Q: The target is a DUF2190 domain-containing protein from Pseudomonadota: MAGTAGFAGALANGVIHVYSGPQPVNADAAPTGTLLGIITKDAGAFTPGSATNGLTFAAAANGGVTKSADVWKFVGLAAGTAGWFRHVGNAVDDGSVSATLPRLDGAIAAGAGDLRMSSVAITVGVPVTVDVYSFAIPAQ

The starting nanobody, numbered sequentially along its chain, is: QVQLVESGGGLVQPRGSLRLSCAASGFTSGILYISWYRQAPGKEREMVSTIDKKTGKGNYSDSVKGRFTISRDNAKNTVYLHMNSLKPEDTAVYYCNAVLPNDLPWGQGTQVTVSS

Structure prediction before any mutation:
């Protein structure tokens, strides 16, 4: 099995897209809803192929992967309620249908879920930080 | 894959005007938003304005509403920030950035100085 390190490695130094509305049927599908923001380190510049401002993980513990101590942040691009996220790796990923790109989709809800942010109500130009990001790798 | 080049900065008197340009090149078809930010010395970078590339809708921070206008020319892959009624507090380096699904490129910035 690909283990926690292998899956975390595929997403290492990537970014997280935050969308409104319900998540798509699976991570291979194109995104649904409105893009509300893209999470990077300190809301900084990001380019595929560069580790600069990409999102990093803490050392794996208790069978899970958690965000590093870095500040994970975005600035709202559109008003809306955050509904789901897509975590992508450091390689180019334009959101198109893909069976091969590493992606982890998840739901966002206030006070619950793998990705917890300072607010789920997003306002244009207002920063949002990530309080908690963690997920467990399935046993298989 | 997307490069951004800002231009149009300079020194201007209070109540003057400037037009900043953000020229995009590369795979520009994937751009969802282009935004202007600014950073004054000793201050955090702040969003000034953003434009939805598909609809052309612009949004503005409260500090610039009524004075700045963001617009686009999709044929030239260029976004403009029209700055009017400039004040000394508008002095900053102005940066554009583009938002793509997983690419957040930024330009190098253009200096705007409003002083007597």
């Amino acid at each position: 099995m690909a283990g926690t390190a292998g899956f975390a490695g595929a997403l290492a130094n990537g970014v997280i897209h935050v969308y409104s509305g319900p998540q798509p049927v699976n991570a291979d599908a194109a995104p649904t809803g409105t893009l509300l923001g893209i999470i990077t380190k300190d809301a900084g510049a990001f380019t595929p192929g560069s580790a600069t401002n990409g999102l990093t993980f803490a050392a794996a513990a208790n069978g899970g992967v958690t965000k590093s101590a870095d500040v994970w942040k975005f600035v709202g691009l559109a008003a809306g309620t955050a509904g789901w996220f897509r975590h992508v790796g450091n390689a180019v990923d334009d959101g198109s249908v893909s069976a091969t790109l590493p992606r982890l989709d998840g739901a966002i809800a206030a006070g619950a879920g793998d990705l917890r942010m300072s607010s789920v109500a997003i306002t244009v130009g207002v920063p949002v930080t990530v309080d908690v990001y963690s997920f467990a790798i399935p046993a298989q | 894959q997307v490069q951004l080049v800002e231009s149009g900065g300079g020194l201007v008197q209070p109540r003057g005007s400037l037009r900043l340009s953000c020229a995009a090149s590369g795979f520009t078809s994937g751009i969802l938003y282009i935004s202007w930010y600014r950073q004054a010395p000793g201050k955090e970078r702040e969003m000034v304005s953003t434009i939805d590339k598909k609809t052309g809708k612009g949004n503005y921070s409260d500090s610039v509403k009524g004075r700045f206008t963001i617009s686009r020319d999709n044929a030239k892959n260029t976004v403009y920030l029209h700055m009017n009624s400039l004040k000394p507090e508008d002095t900053a380096v102005y940066y554009c950035n583009a938002v793509l699904p997983n690419d957040l490129p930024w330009g190098q910035g253009t200096q705007v100085t409003v002083s007597s």

All structures and binding effects discussed here are computed, not measured.

Does the nanobody mutation Tyr33Phe improve binding, or is it a liability?

A: Neither; it's predicted to be neutral. Tyr33, in CDR1, rests against the target's Leu77, and phenylalanine does the same, so the hydroxyl appears dispensable. The starting design remains the running best.

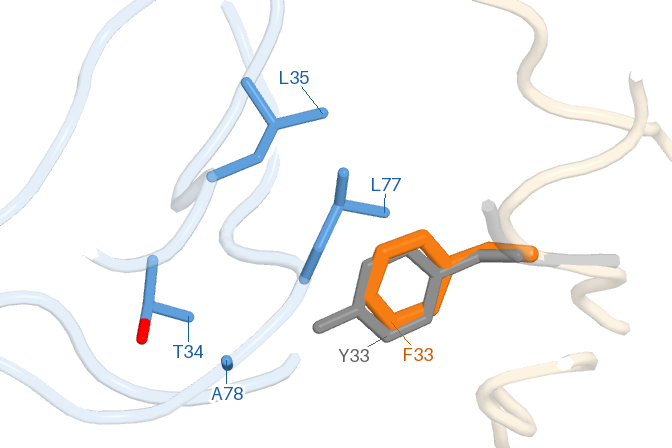
Tyr33Phe near the target's Leu35 and Leu77, with the old side chain gray, the new one orange and target residues blue. Dashes in these pictures mark polar contacts in a single prediction; a bond that most other predictions lack is treated as absent in the text.

Q: Is Pro101Glu, in CDR3, favourable or unfavourable for binding?

A: Neither; it looks neutral in the model and is not kept. Like proline, glutamate lies against the target's Asp94 and hydrogen bonds through its backbone to the target's His17. That bond needs no particular side chain, and the added charge finds no new partner.

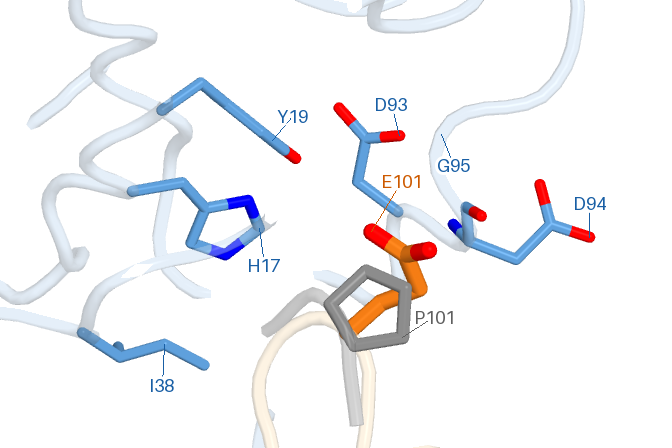
Pro101Glu beside the target's His17, Asp93 and Asp94.

Q: Is Pro101Phe an improvement or a regression over the running best?

A: A predicted improvement, and it becomes the running best. The backbone bond persists, while the ring reaches beyond Asp94 to touch the target's His17, Pro31, Val88, Asp93 and Gly95. It probably fills space that proline leaves empty. Elsewhere, the nanobody's Glu44 gains a salt bridge to the target's Lys73.

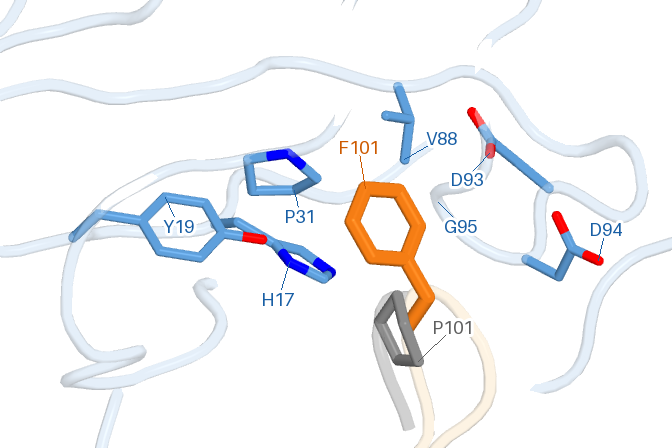
Pro101Phe among the target's His17, Pro31, Val88 and Asp94.

Q: Is the Leu104Phe variant worse at binding than the running best?

A: Yes, it's predicted to be far worse, and is dropped. Leu104, in CDR3, nestles against the target's Ile38 and Phe46 and forms a backbone-to-backbone hydrogen bond with Phe46. With phenylalanine, no reliable binding arrangement emerges. The rigid ring may be too bulky to let the backbones meet.

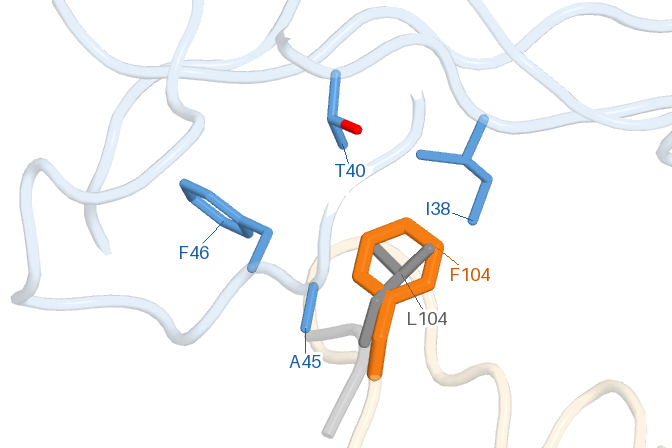
Leu104Phe near the target's Ile38 and Phe46.

Q: Predict the effect of Tyr33Arg on complex formation.

A: Complex formation is predicted to be disfavoured, so Tyr33 stays. Arginine still touches the target's Leu77 and adds a hydrogen bond to its backbone. Since tyrosine and phenylalanine both do better, an aromatic ring probably suits this leucine more than a flexible, charged side chain does.

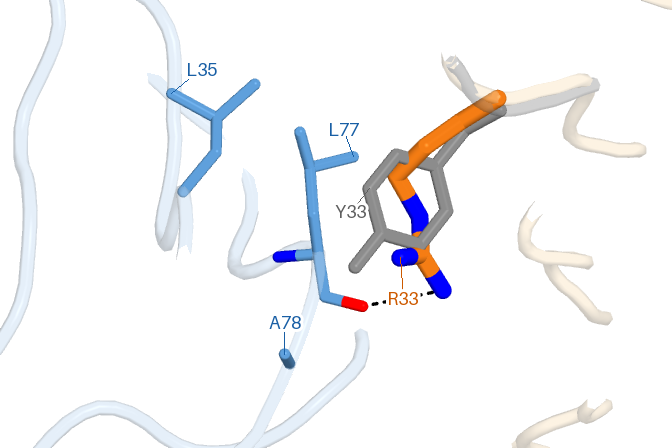
Tyr33Arg beside the target's Leu35, Leu77 and Ala78.

Q: Does Phe101Arg help binding, or hurt it?

A: It's expected to hurt, and Phe101 stays. On the target, arginine retains His17, Pro31 and Asp94 and adds hydrogen bonds to Tyr19 and the Asp94 backbone, but gives up Val88, Asp93 and Gly95. The nanobody's Asn102 picks up the target's Val92, while its Glu44 loses the salt bridge. The new polar bonds apparently fail to repay the ring's broader packing.

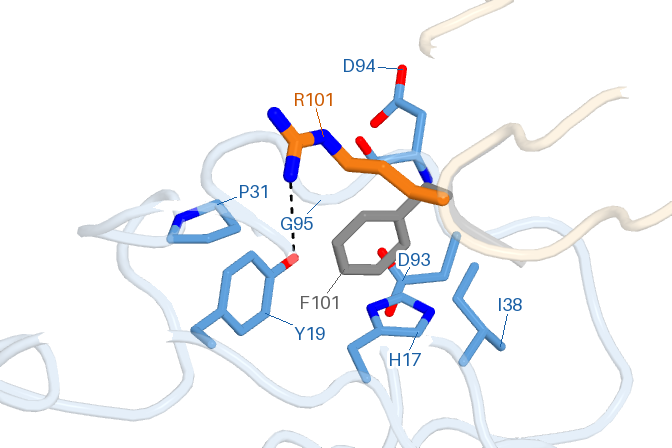
Phe101Arg near the target's His17, Tyr19 and Asp94.

Q: Is Leu32Tyr, in CDR1, favourable or unfavourable?

A: Neither; it's computed to be neutral and is not adopted. Leu32 only grazes the target's Leu35, whereas tyrosine settles against it, as does the neighbouring Tyr33. The Glu44 salt bridge disappears. The extra contact at this spot brings no net benefit.

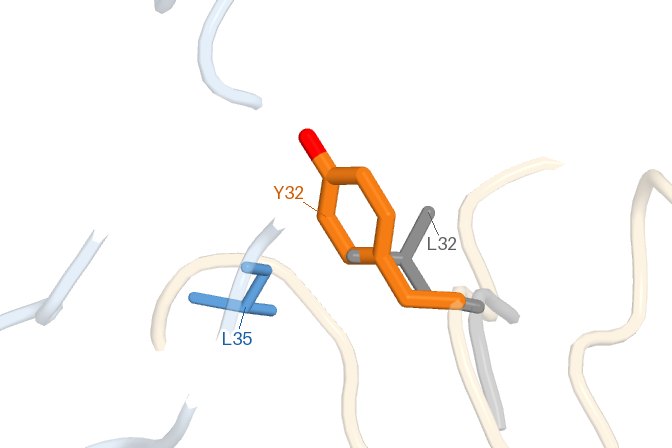
Leu32Tyr beside the target's Leu35.

Q: Are Asn59Phe, Phe101Gln and Asn102Ala together an improvement or a regression?

A: A large predicted regression, so none is kept. In the running best, Asn59 in CDR2 touches the target's Val124, Phe101 covers the patch around its His17, and Asn102 in CDR3 hydrogen bonds to the backbone of its Ala91 and Asp93. The variant has no dependable modelled complex. Losing the ring and those bonds could explain that, but no single mutation can be blamed.

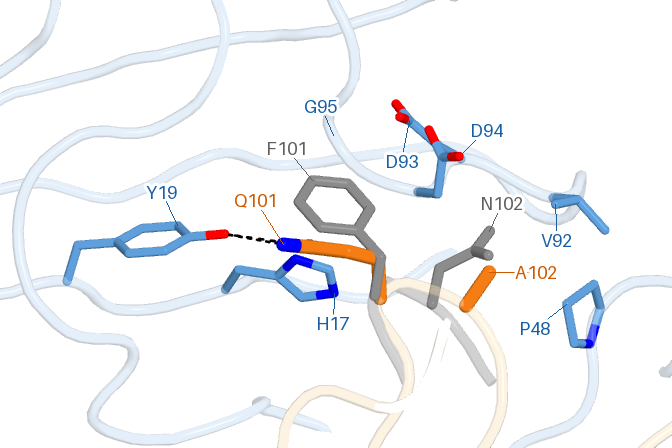
Phe101Gln and Asn102Ala near the target's His17, Val92, Asp93 and Asp94.

Q: Does Asn102Ile bind worse than the running best?

A: Yes, far worse by prediction, and it is discarded. The model cannot place this nanobody on the target with confidence. Isoleucine cannot reproduce asparagine's side-chain hydrogen bonds to the target's Ala91 and Asp93, and its nonpolar bulk may sit poorly against that loop's polar backbone.

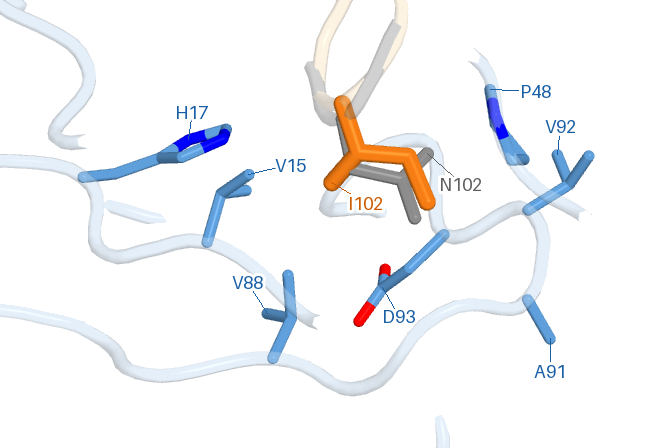
Asn102Ile near the target's Ala91, Val92 and Asp93.

Q: What is the predicted effect of Leu104Ile on complex formation?

A: Complex formation is predicted to be strongly favoured, and this becomes the running best. Isoleucine has the same target partners as leucine, Ile38 and Phe46, including the backbone bond, so the contacts alone don't explain the gain. Branching closer to the backbone may fit better or steady the extended chain. The Glu44 salt bridge is lost, which suggests it is inessential.

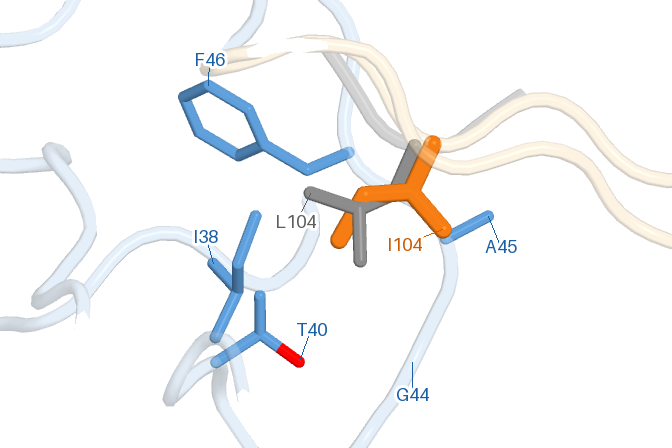
Leu104Ile against the target's Ile38 and Phe46.

Q: Do Leu32Tyr, Phe101Asn and Asn102Lys together improve binding, or are they a liability?

A: They're predicted to be a severe liability and are all dropped. No credible docked structure remains. The mutations remove the ring beside the target's His17 and the amide that bonds to its Ala91 and Asp93. Leu32Tyr was neutral earlier, which casts suspicion on the CDR3 pair without separating them.

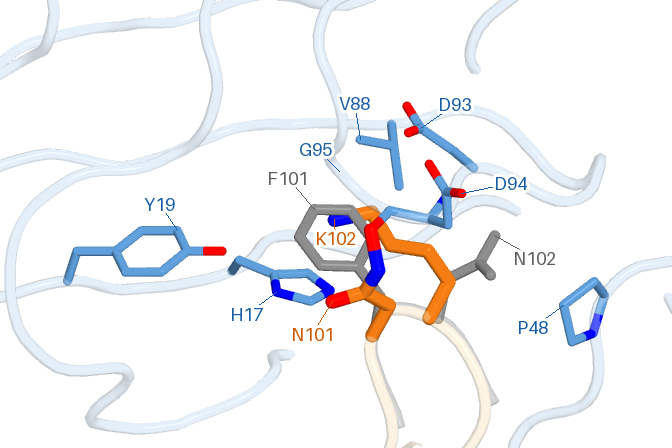
Phe101Asn and Asn102Lys near the target's His17, Asp93 and Asp94.

Q: State whether Ile104Asn is favourable or unfavourable for binding.

A: Unfavourable in the model, so Ile104 stays. Asparagine keeps the backbone bond to the target's Phe46, adds another hydrogen bond to that backbone and touches its Ala45, but no longer packs against Ile38 or Phe46. Elsewhere, the nanobody's Tyr33 bonds to the target's Leu35 backbone, and its Thr50 and Asn59 engage the target's Leu77. These additions seem not to make up for the lost hydrophobic fit.

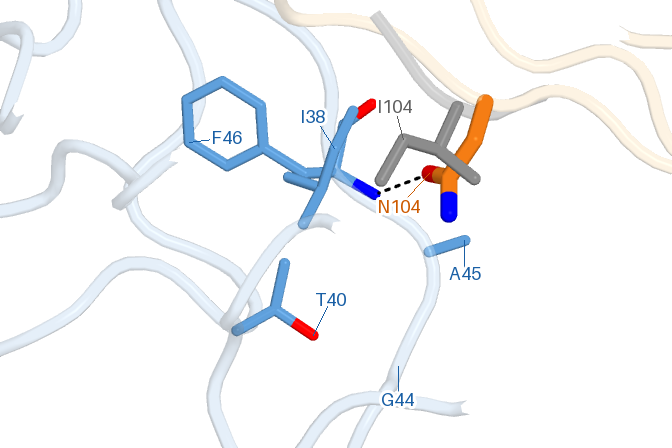
Ile104Asn near the target's Ile38, Ala45 and Phe46.

Q: Is the design with Tyr33Phe, Lys53Tyr and Phe101Leu an improvement or a regression?

A: A predicted improvement, and all three enter the running best. Phe33 stays on the target's Leu77, and position 53, in CDR2, has no lasting target contact before or after. Leu101 keeps the target's His17 and Asp94 and the backbone bond, but trades the ring's other partners for Leu35. The nanobody's Asn102 loses its bonds to Ala91 and Asp93 and leans on Val92 instead. The contacts offer no clear explanation, and no one mutation can take the credit.

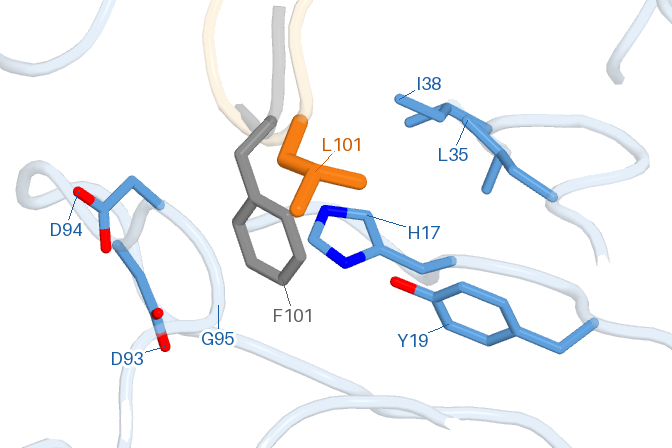
Phe101Leu among the target's His17, Leu35 and Asp94.

Q: Is Leu100Met, in CDR3, worse at binding than the running best?

A: No, they're predicted to be comparable, and Leu100 stays. Either side chain merely brushes the target's Ile38, so exchanging one hydrophobic residue for another probably changes little.

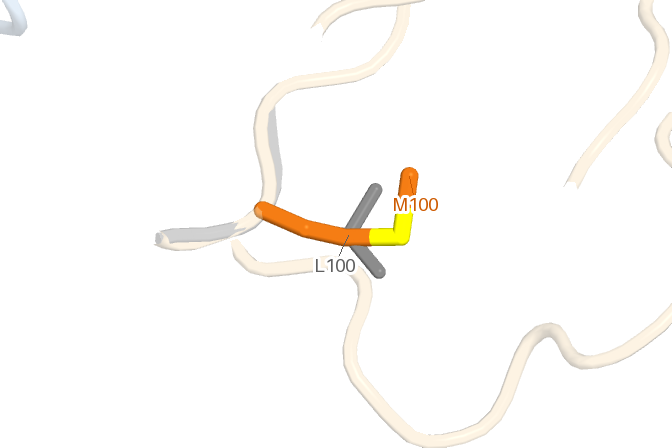
Leu100Met, with no target residue close enough to be drawn.

Q: Predict how Asn102Thr affects complex formation.

A: Complex formation is predicted to be favoured, making this the running best. Threonine keeps the contact with the target's Val92 and adds its Asp94. Asparagine has already lost its hydrogen bonds in this background, so replacing it may cost little. Threonine is also smaller and more polar than isoleucine, which fared badly when those bonds were still present.

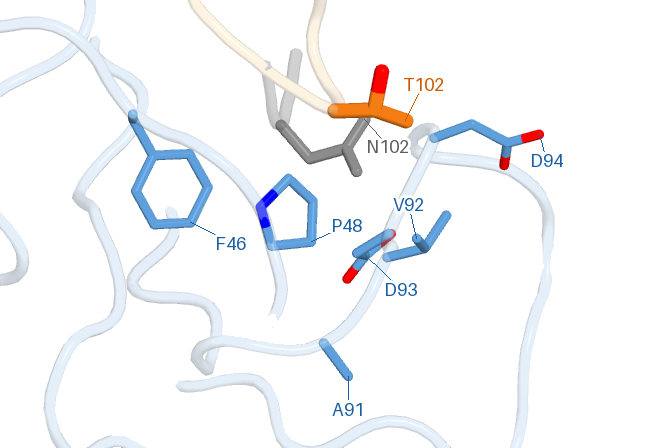
Asn102Thr beside the target's Val92, Asp93 and Asp94.

Q: In this background, does Ile104Asn improve binding, or is it a liability?

A: It's a large predicted liability and is not kept. Asparagine only skims the target's Phe46, losing both the backbone bond and the contact with Ile38. The nanobody's framework Tyr37 also parts from the target's Val75. Without a hydrophobic anchor here, the wider interface seems to loosen.

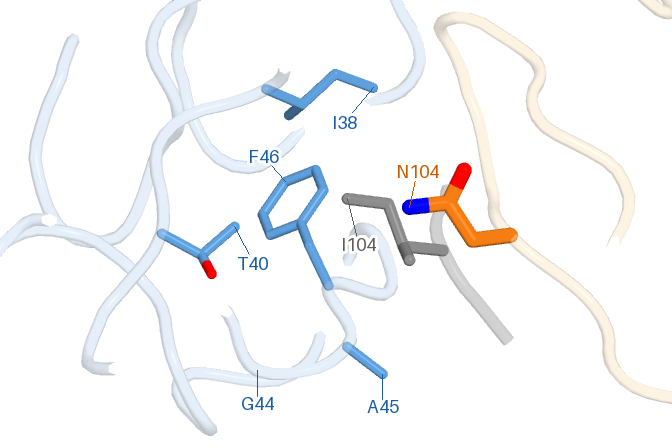
Ile104Asn near the target's Ile38 and Phe46.

Q: Which design is best overall?

A: The one carrying Tyr33Phe, Lys53Tyr, Pro101Leu, Asn102Thr and Leu104Ile relative to the start. It is predicted to bind far better than the starting nanobody, with a confidently modelled interface.

Its sequence is: QVQLVESGGGLVQPRGSLRLSCAASGFTSGILFISWYRQAPGKEREMVSTIDYKTGKGNYSDSVKGRFTISRDNAKNTVYLHMNSLKPEDTAVYYCNAVLLTDIPWGQGTQVTVSS

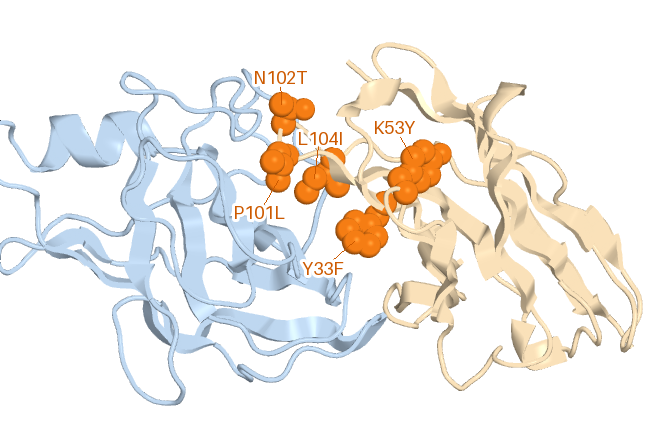
The final complex, with the target pale blue, the nanobody pale orange and side chains that differ from the start as orange spheres.

Q: What does this target want from a binder?

A: The predictions favour a well-fitted, largely hydrophobic interface centred on CDR3. Binder position 104 does best with isoleucine, lying against the target's Ile38 and Phe46 while its backbone bonds to Phe46. Position 101 keeps a backbone bond to the target's His17 and suits a sizeable nonpolar side chain: phenylalanine, or leucine in the final combination. Position 102 suits a small polar residue against the target's Val92 to Asp94 loop, with threonine preferred in the final setting. Position 33 favours an aromatic ring on the target's Leu77.

Other modelled contacts support these, though none is tested by a single mutation. The binder's Val99 meets the target's Ile38 and Leu77, Asp103 meets Pro48, and Asn59 meets Val124. From the binder's framework, Tyr37 and Met47 cover the target's Val75, and Trp106 touches its Ala45.

The predictions argue against phenylalanine or asparagine at 104, arginine at 33 or 101, and isoleucine at 102 where asparagine is hydrogen bonded. Above all, they disfavour giving up snug nonpolar packing for extra hydrogen bonds.